Side-chain replacements in a minibinder against a transposase zinc-ribbon protein

The target, a transposase zinc-ribbon domain-containing protein from Roseobacteraceae, is shown here, possibly as one domain of a longer chain: MDPGDINKFDGYFWQALALSLPEEGVAHCFPDEPSRLERLIEVRWPHGPKCSNCGNEGGSWIKTRRLFQCEQCRHQFSATSGTALHRSRLSLGVWFGAAEAIIQYRTRYFIGEDMPAHALAQKFDIHYVSARRVRKIINAEIAKGDAGILLSAICVRPQEHANF

The starting design is a 92-residue helical minibinder: MNKEKLKEGFEFLQKFLEKFKKEEGLSEESKKIIEEVDKSLKEVAEALESDDLERAEKNIEAASNGILLLFLKEYDPEMYERLKEKLEKERQ

The two are predicted to dock like this:
Amino acid sequence: MDPGDINKFDGYFWQALALSLPEEGVAHCFPDEPSRLERLIEVRWPHGPKCSNCGNEGGSWIKTRRLFQCEQCRHQFSATSGTALHRSRLSLGVWFGAAEAIIQYRTRYFIGEDMPAHALAQKFDIHYVSARRVRKIINAEIAKGDAGILLSAICVRPQEHANF
Amino acid sequence: MNKEKLKEGFEFLQKFLEKFKKEEGLSEESKKIIEEVDKSLKEVAEALESDDLERAEKNIEAASNGILLLFLKEYDPEMYERLKEKLEKERQ
């Protein structure tokens, strides 16, 4: 069998991605909004925040608002600032769970089957329009081939098998 | 999955199965996986004839995982073992 033939088989990509998800599930690993936000901070700024306005790395956290304030220009920003998650009214639990569900769904229906927006809406008890938007954003992040903030947050296991 | 997509999946997987059947020097484990995929694809054909789309989807998924295991056994044994373990846990 030609080694290159596996690249015609989308199942390899999706199973490798699914194997990078936490075995016990994202809801278990990140059980509340504070833990989910802390995970985004870890992924986005492993060496501390960098101000998006002036580039300075110094500042302090405003814990009651979960914002970082730059010490130089006083700009305030969050771990979601500048991302597709910015000012979303949906909880991080919905975002984490939806990304997990979409990845897992693709492993079951490997030939071109995206998770139906109605199924996503029902699973997370959200409006259909919101489910369509969430699905679009998550699929766009996966399709670019770069780890976005959401995928980096939930894919906690090594993705050693993404290269053939 | 609609019936047209299931037929496309069946034809796609059947072509890979026939390629694996022609390979020489396959292990007994690989030959067993080939037999299981062949059985699953026969179930897909029967389910499609009777418009049992749920049964067709279940067996497409099973056949797809079998074909992937055949690839991984040769080209990525570590991922082969991880996927095999995952699939066994899902049956429980």

The site centers on a helical stretch near the target's N terminus, where I6, Y12, A16, L19 and the loop residue F9 offer nonpolar surface among the polar D5, K8 and Q15. Around it lie the target's terminal M1, a patch from R108 to E113 that includes the aromatic Y109 and F110, and a C-terminal loop from R157 to F164. The binder meets this surface mainly with helices 1, 3 and 4. Every structure and outcome here is a prediction, untested by experiment.

1. What happens when K5, in the binder's first helix, becomes valine? K5V ranks lower than the starting design. The lysine only grazes the target's E113, and with valine the complex cannot be modelled with confidence. A long, positive side chain may be useful near that acid, though so faint a contact explains little. K5 stays.

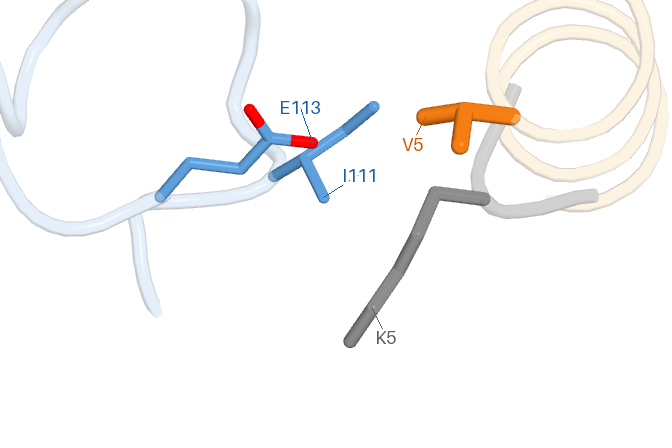
K5V near the target's I111 and E113, with the old side chain in gray, the new one in orange and target residues in blue. Dashes in these pictures mark polar contacts in a single prediction; the text follows the consensus of the predictions, so the two can differ.

2. How does F16H, further along helix 1, compare? It ranks about level with the start. The phenylalanine lies against the target's D5, whereas the smaller, more polar histidine just brushes it, and the binder's L13 loses touch with the target's F110. These contacts seem to carry little weight at this stage. With nothing gained, the starting design remains the best design so far.

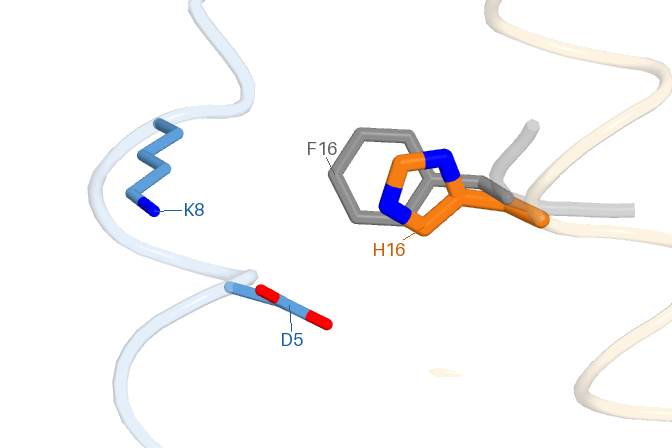
F16H beside the target's D5 and K8.

3. What does D76T do in the binder's loop between helices 3 and 4? The replacement is computed to be unfavorable. The aspartate has only glancing contact with the target's Y12, H161 and F164, yet the threonine design has no reliable placement on the target. The contacts do not account for this. Aspartate often stabilizes turns between helices, so the cost may lie in the binder's own shape, and D76 is kept.

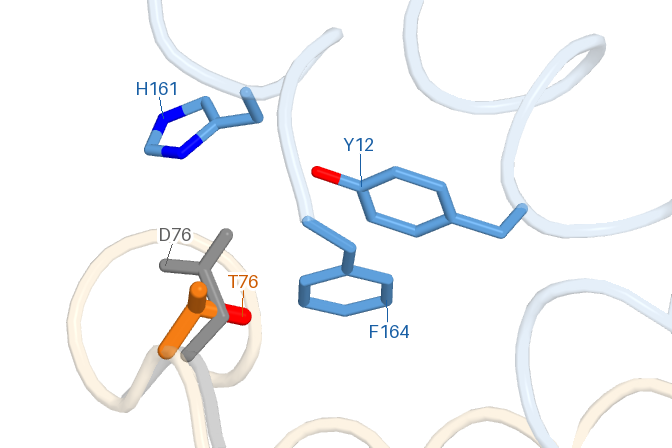
D76T, laid onto the earlier design's pose, with the target's Y12, H161 and F164.

4. Now consider the end of the binder's helix 3: what comes of Y75H? The ranking is essentially unchanged. Like the tyrosine, the histidine hydrogen-bonds to the backbone of the target's M1 and rests against its P3. The binder's E74 also gains a hydrogen bond and close contact with that methionine, to no evident advantage. One polar ring appears to stand in for the other, and the replacement is not carried forward.

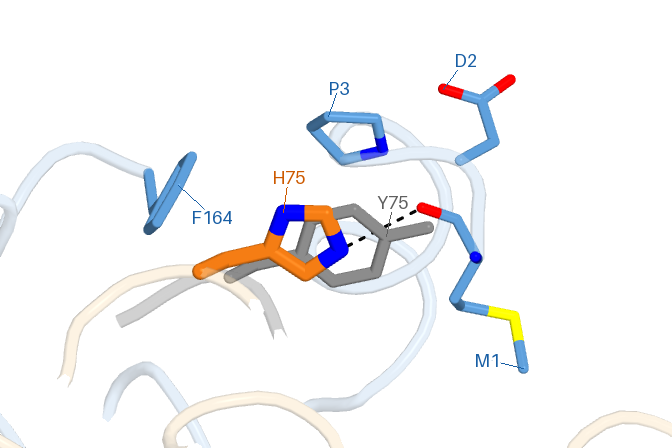
Y75H with the target's M1, D2, P3 and F164.

5. One turn back on the same helix, what is the effect of F71K? This design underperforms the start in silico. The phenylalanine nestles against the target's M1, D5 and I6, and with lysine no trustworthy complex emerges. Lysine could in principle pair with the target's aspartate, but it probably cannot replace a broad ring against methionine and isoleucine. F71 remains.

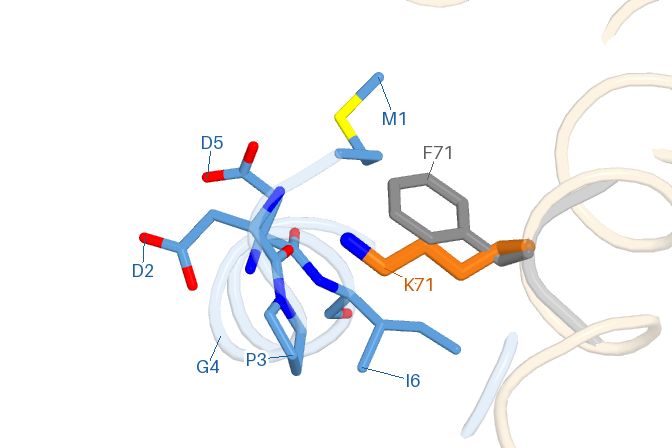
F71K, laid onto the earlier design's pose, with the target's M1, D2, P3, G4, D5 and I6.

6. Back at binder position 75, how does Y75F fare? It ranks higher than the start. Removing the hydroxyl gives up the hydrogen bond to the backbone of the target's M1, but the ring now lies against M1 and D2 as well as P3. Since histidine keeps the bond and gains nothing, the likely lesson is that nonpolar contact is worth more here. The gain comes even though the binder's E85 now sits near the like-charged E23 of the target. Y75F becomes the best design so far.

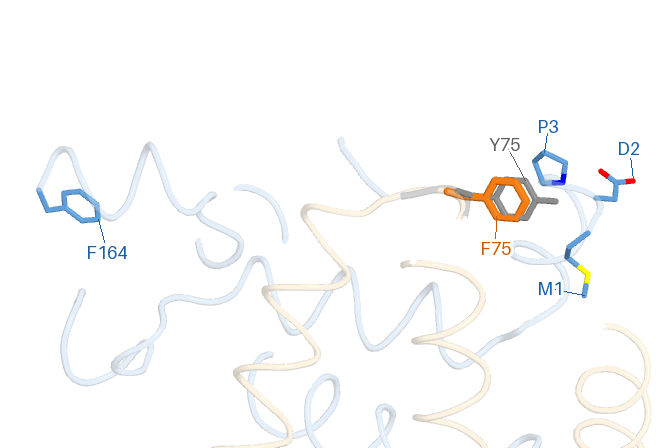
Y75F with the target's M1, D2, P3 and F164.

7. With F75 in place, what follows from R82V in the binder's helix 4? The design ranks far lower than the best design so far. The arginine lies along the target's L19 and hydrogen-bonds to its backbone, while the valine design yields no dependable binding arrangement. Valine has neither the reach nor a side-chain hydrogen-bond donor, and it is less comfortable in a helix. Any of these could contribute, and R82 is retained.

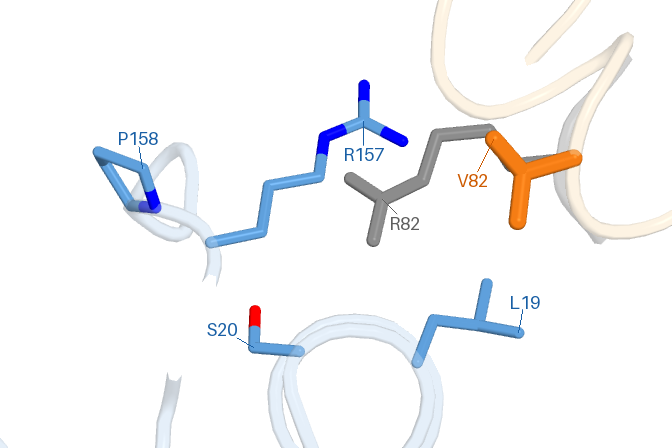
R82V with the target's L19, S20, R157 and P158.

8. What about S64Y, in the middle of the binder's helix 3? The prediction is unfavorable. The serine sits at the very edge of contact with the target's F9 and Y109, and with tyrosine the binder's position becomes uncertain. Nearby aromatic residues might seem to invite another ring, but the gap may be too tight for one. The design carrying only Y75F stays ahead.

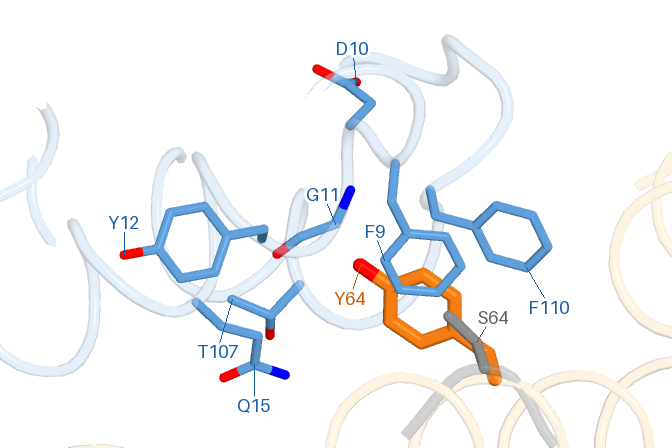
S64Y among the target's F9, D10, G11, Y12, Q15, T107 and F110.

9. A turn earlier in that helix, where does E61N rank? It outperforms the best design so far in silico. The glutamate lies against the target's R108, and the asparagine keeps that contact while adding F110. Elsewhere, the binder's F16 meets the target's F9 and its L72 meets the target's I6, although its K19 loses a salt bridge to the target's D5. A shorter, neutral side chain may settle more easily beside the aromatic patch, or the benefit may come from the wider adjustment. E61N joins Y75F.

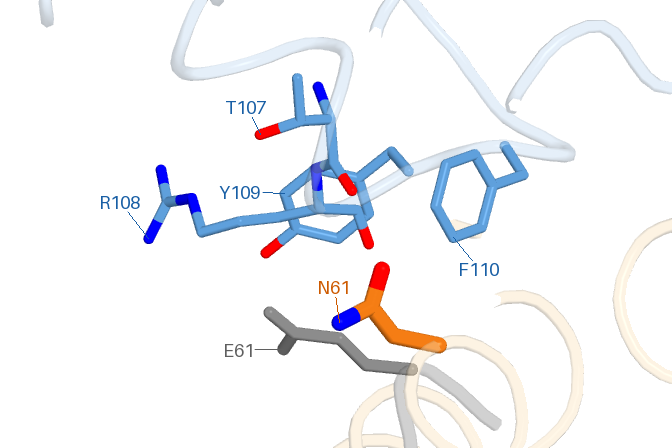
E61N with the target's T107, R108, Y109 and F110.

10. What does L83F, in the binder's helix 4, do to this double replacement? It ranks lower. Leucine and phenylalanine both rest against the target's Q15, so the ring finds no new partner. The binder's K19 regains its salt bridge, but its N65 loses a hydrogen bond to the target's Q15, and its L68 and L72 come away from the target's I6. The extra bulk may disturb how helix 3 sits in this design. L83 stays.

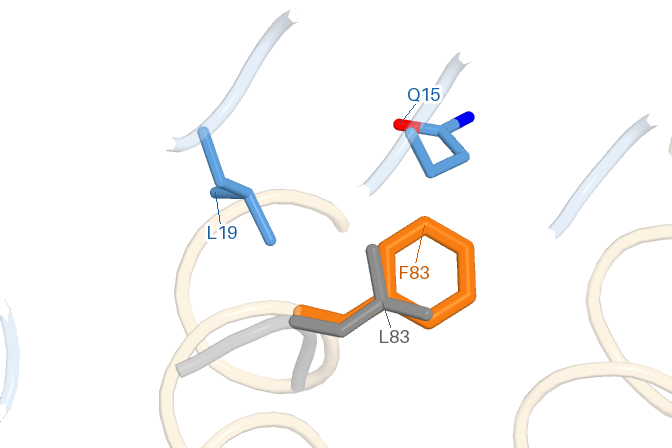
L83F beside the target's Q15 and L19.

11. How does the design respond to K19I, late in the binder's helix 1? The replacement underperforms in silico. Both side chains touch the target's M1, and the differences lie elsewhere. The binder's F16 parts from the target's D5 and F9, and its N61 from the target's F110, while binder residues F12 and E57 gain contacts with the target's F110 and Y109, respectively. A branched, nonpolar residue may suit this spot near the acidic D5 less well, though the lysine has no salt bridge to lose at this point. K19 is kept.

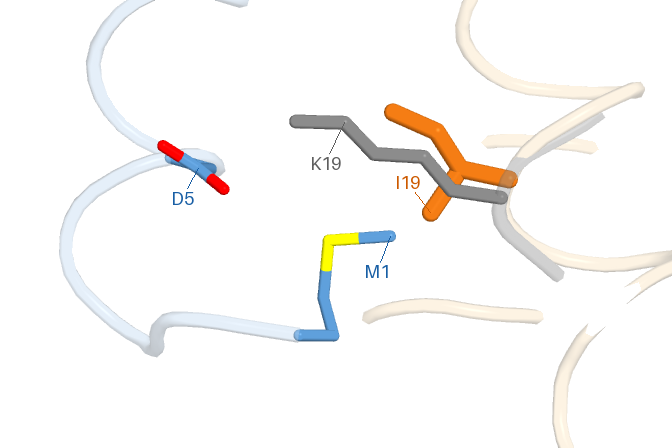
K19I with the target's M1 and D5.

12. What is the result of L72F, next to F71 in the binder's helix 3? It is computed to be favorable. The leucine touches the target's I6, whereas the phenylalanine spreads across Y12, Q15, A16 and L19. A broad ring plausibly covers this largely nonpolar helix face more fully. The binder's F12 and L13 also gain contact with the target's F110, and its K5 forms a salt bridge with the target's E113, while some contacts of binder residues F12, F16 and N61 lapse. L72F is carried forward with E61N and Y75F.

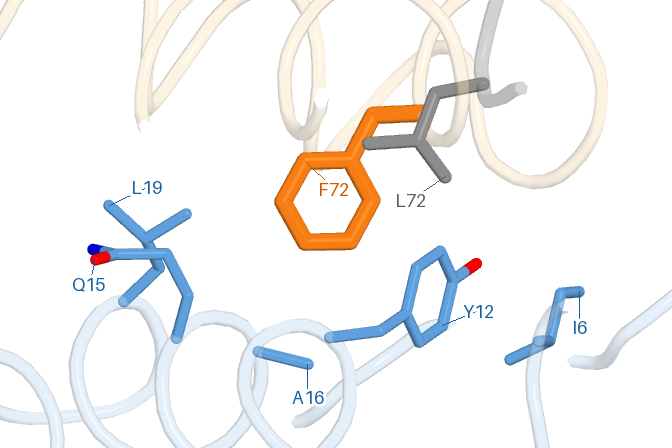
L72F with the target's I6, Y12, Q15, A16 and L19.

13. In the loop after the binder's helix 1, what does E23Y bring? This design ranks much lower than the best design so far. The glutamate lies against the target's M1 and hydrogen-bonds to its backbone, but the tyrosine scarcely reaches it. The binder's E74 loses its own hydrogen bond to that backbone too. Acidic groups suit a chain's amino end, so a loosened hold there is a reasonable explanation. New contacts from the binder's D76 and K86 do not compensate, and the glutamate stays.

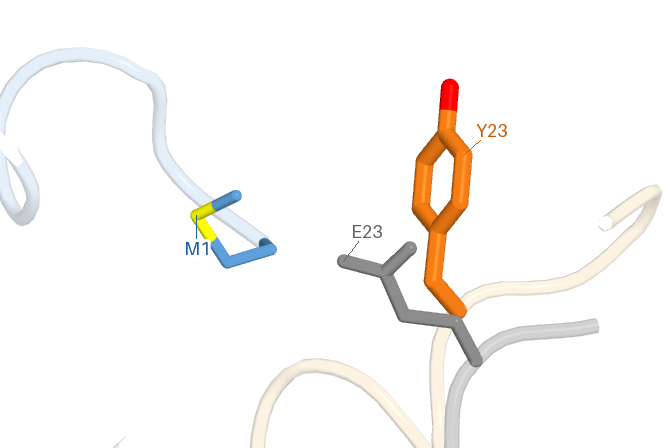
E23Y beside the target's M1.

14. How does L83F fare now that the binder carries F72? This time it ranks about the same as the best design so far. The ring keeps the leucine's contact with the target's Q15 and extends to L19, while the binder's D76 loses a hydrogen bond to the target's Q159. Gain and loss may cancel. The same replacement can evidently have different effects in different backgrounds, but it has helped in neither, so L83 remains.

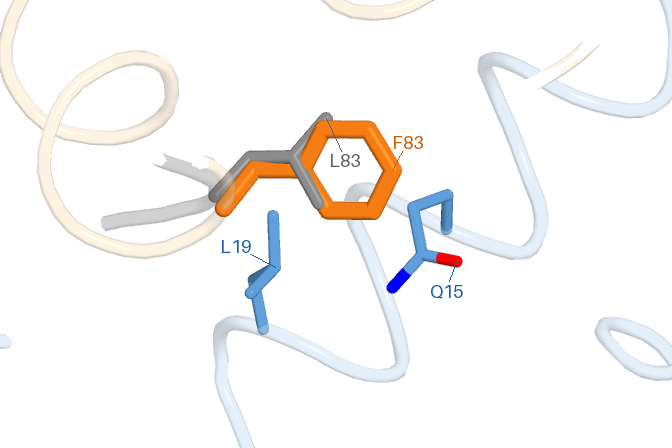
L83F in the F72 design, with the target's Q15 and L19.

15. And what of L83I at that same binder position? It is computed to be strongly unfavorable. Isoleucine keeps the contact with the target's Q15 and adds L19, just as phenylalanine does, so local contacts do not explain the drop. Further away, the binder's E57 lets go of the target's Y109 and its L13 leaves the target's F9, although its S64 reaches the target's F110. Branching close to the backbone may alter how helix 4 fits and shift the whole binder. The leucine is kept.

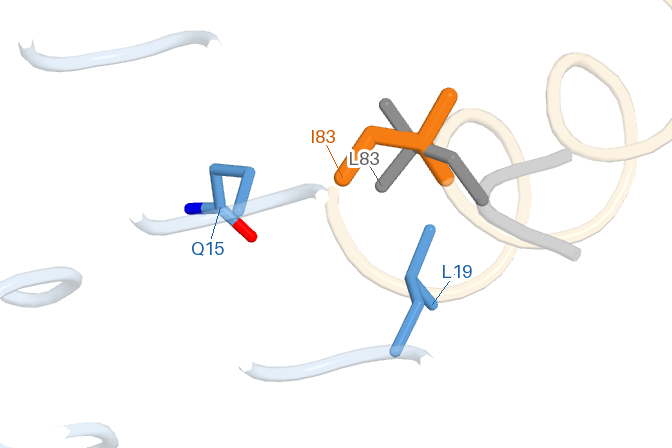
L83I with the target's Q15 and L19.

16. What happens with F12K in the binder's helix 1? The design ranks lower than the best design so far. The phenylalanine sits against the target's F9 and F110, and the lysine trades both for a salt bridge with the target's D10. Neighboring contacts rearrange, with the binder's L13 leaving the target's F9 and its I60 moving from the target's F110 to Y109. An ion pair appears to be a poor exchange for a place in this aromatic cluster, and F12 stays.

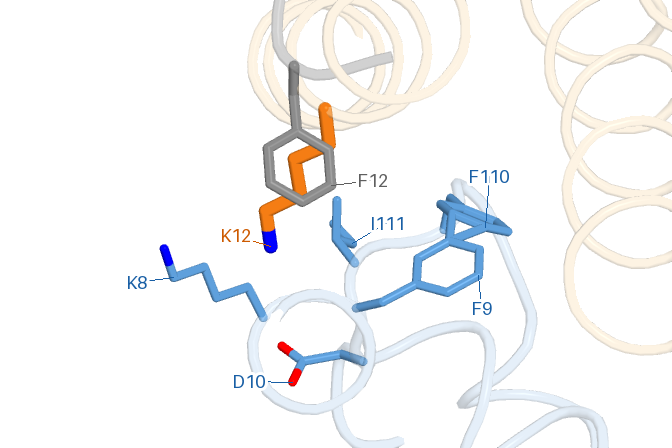
F12K with the target's K8, F9, D10, F110 and I111.

The best design overall carries E61N, L72F and Y75F. It ranks far higher than the start, and its interface is predicted with confidence: MNKEKLKEGFEFLQKFLEKFKKEEGLSEESKKIIEEVDKSLKEVAEALESDDLERAEKNINAASNGILLLFFKEFDPEMYERLKEKLEKERQ

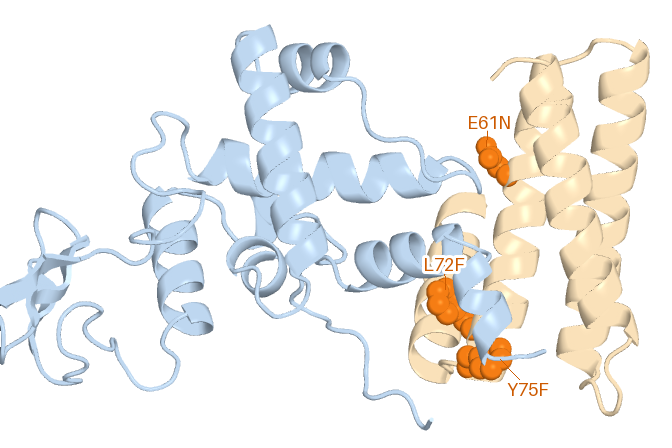
The whole final complex, with the target in pale blue, the binder in pale orange and the side chains that differ from the start as orange spheres.

What does this target want from a binder? The predictions favor aromatic, nonpolar side chains at the heart of the interface. Binder F71 and F75 cover the target's N-terminal residues, F72 spans its helix face from Y12 to L19, and F12 meets its F9 and F110. At binder position 61, near the target's aromatic patch, neutral asparagine is preferred to glutamate.

Around that core, the predictions favor keeping particular polar residues. Binder E23 and R82 hydrogen-bond to the target's backbone at M1 and L19, respectively, and losing either carries a large computed cost. In the final model, binder K5, K19 and D76 pair with the target's E113, D5 and Q159, in that order, and each ranks above the one alternative tried.

The predictions argue against lysine in place of the binder's rings at 12 and 71, tyrosine in place of its small S64, and isoleucine in place of its L83. They favor a ring where it finds more nonpolar surface to cover, as at 72, and give no general reward for added bulk or an extra salt bridge.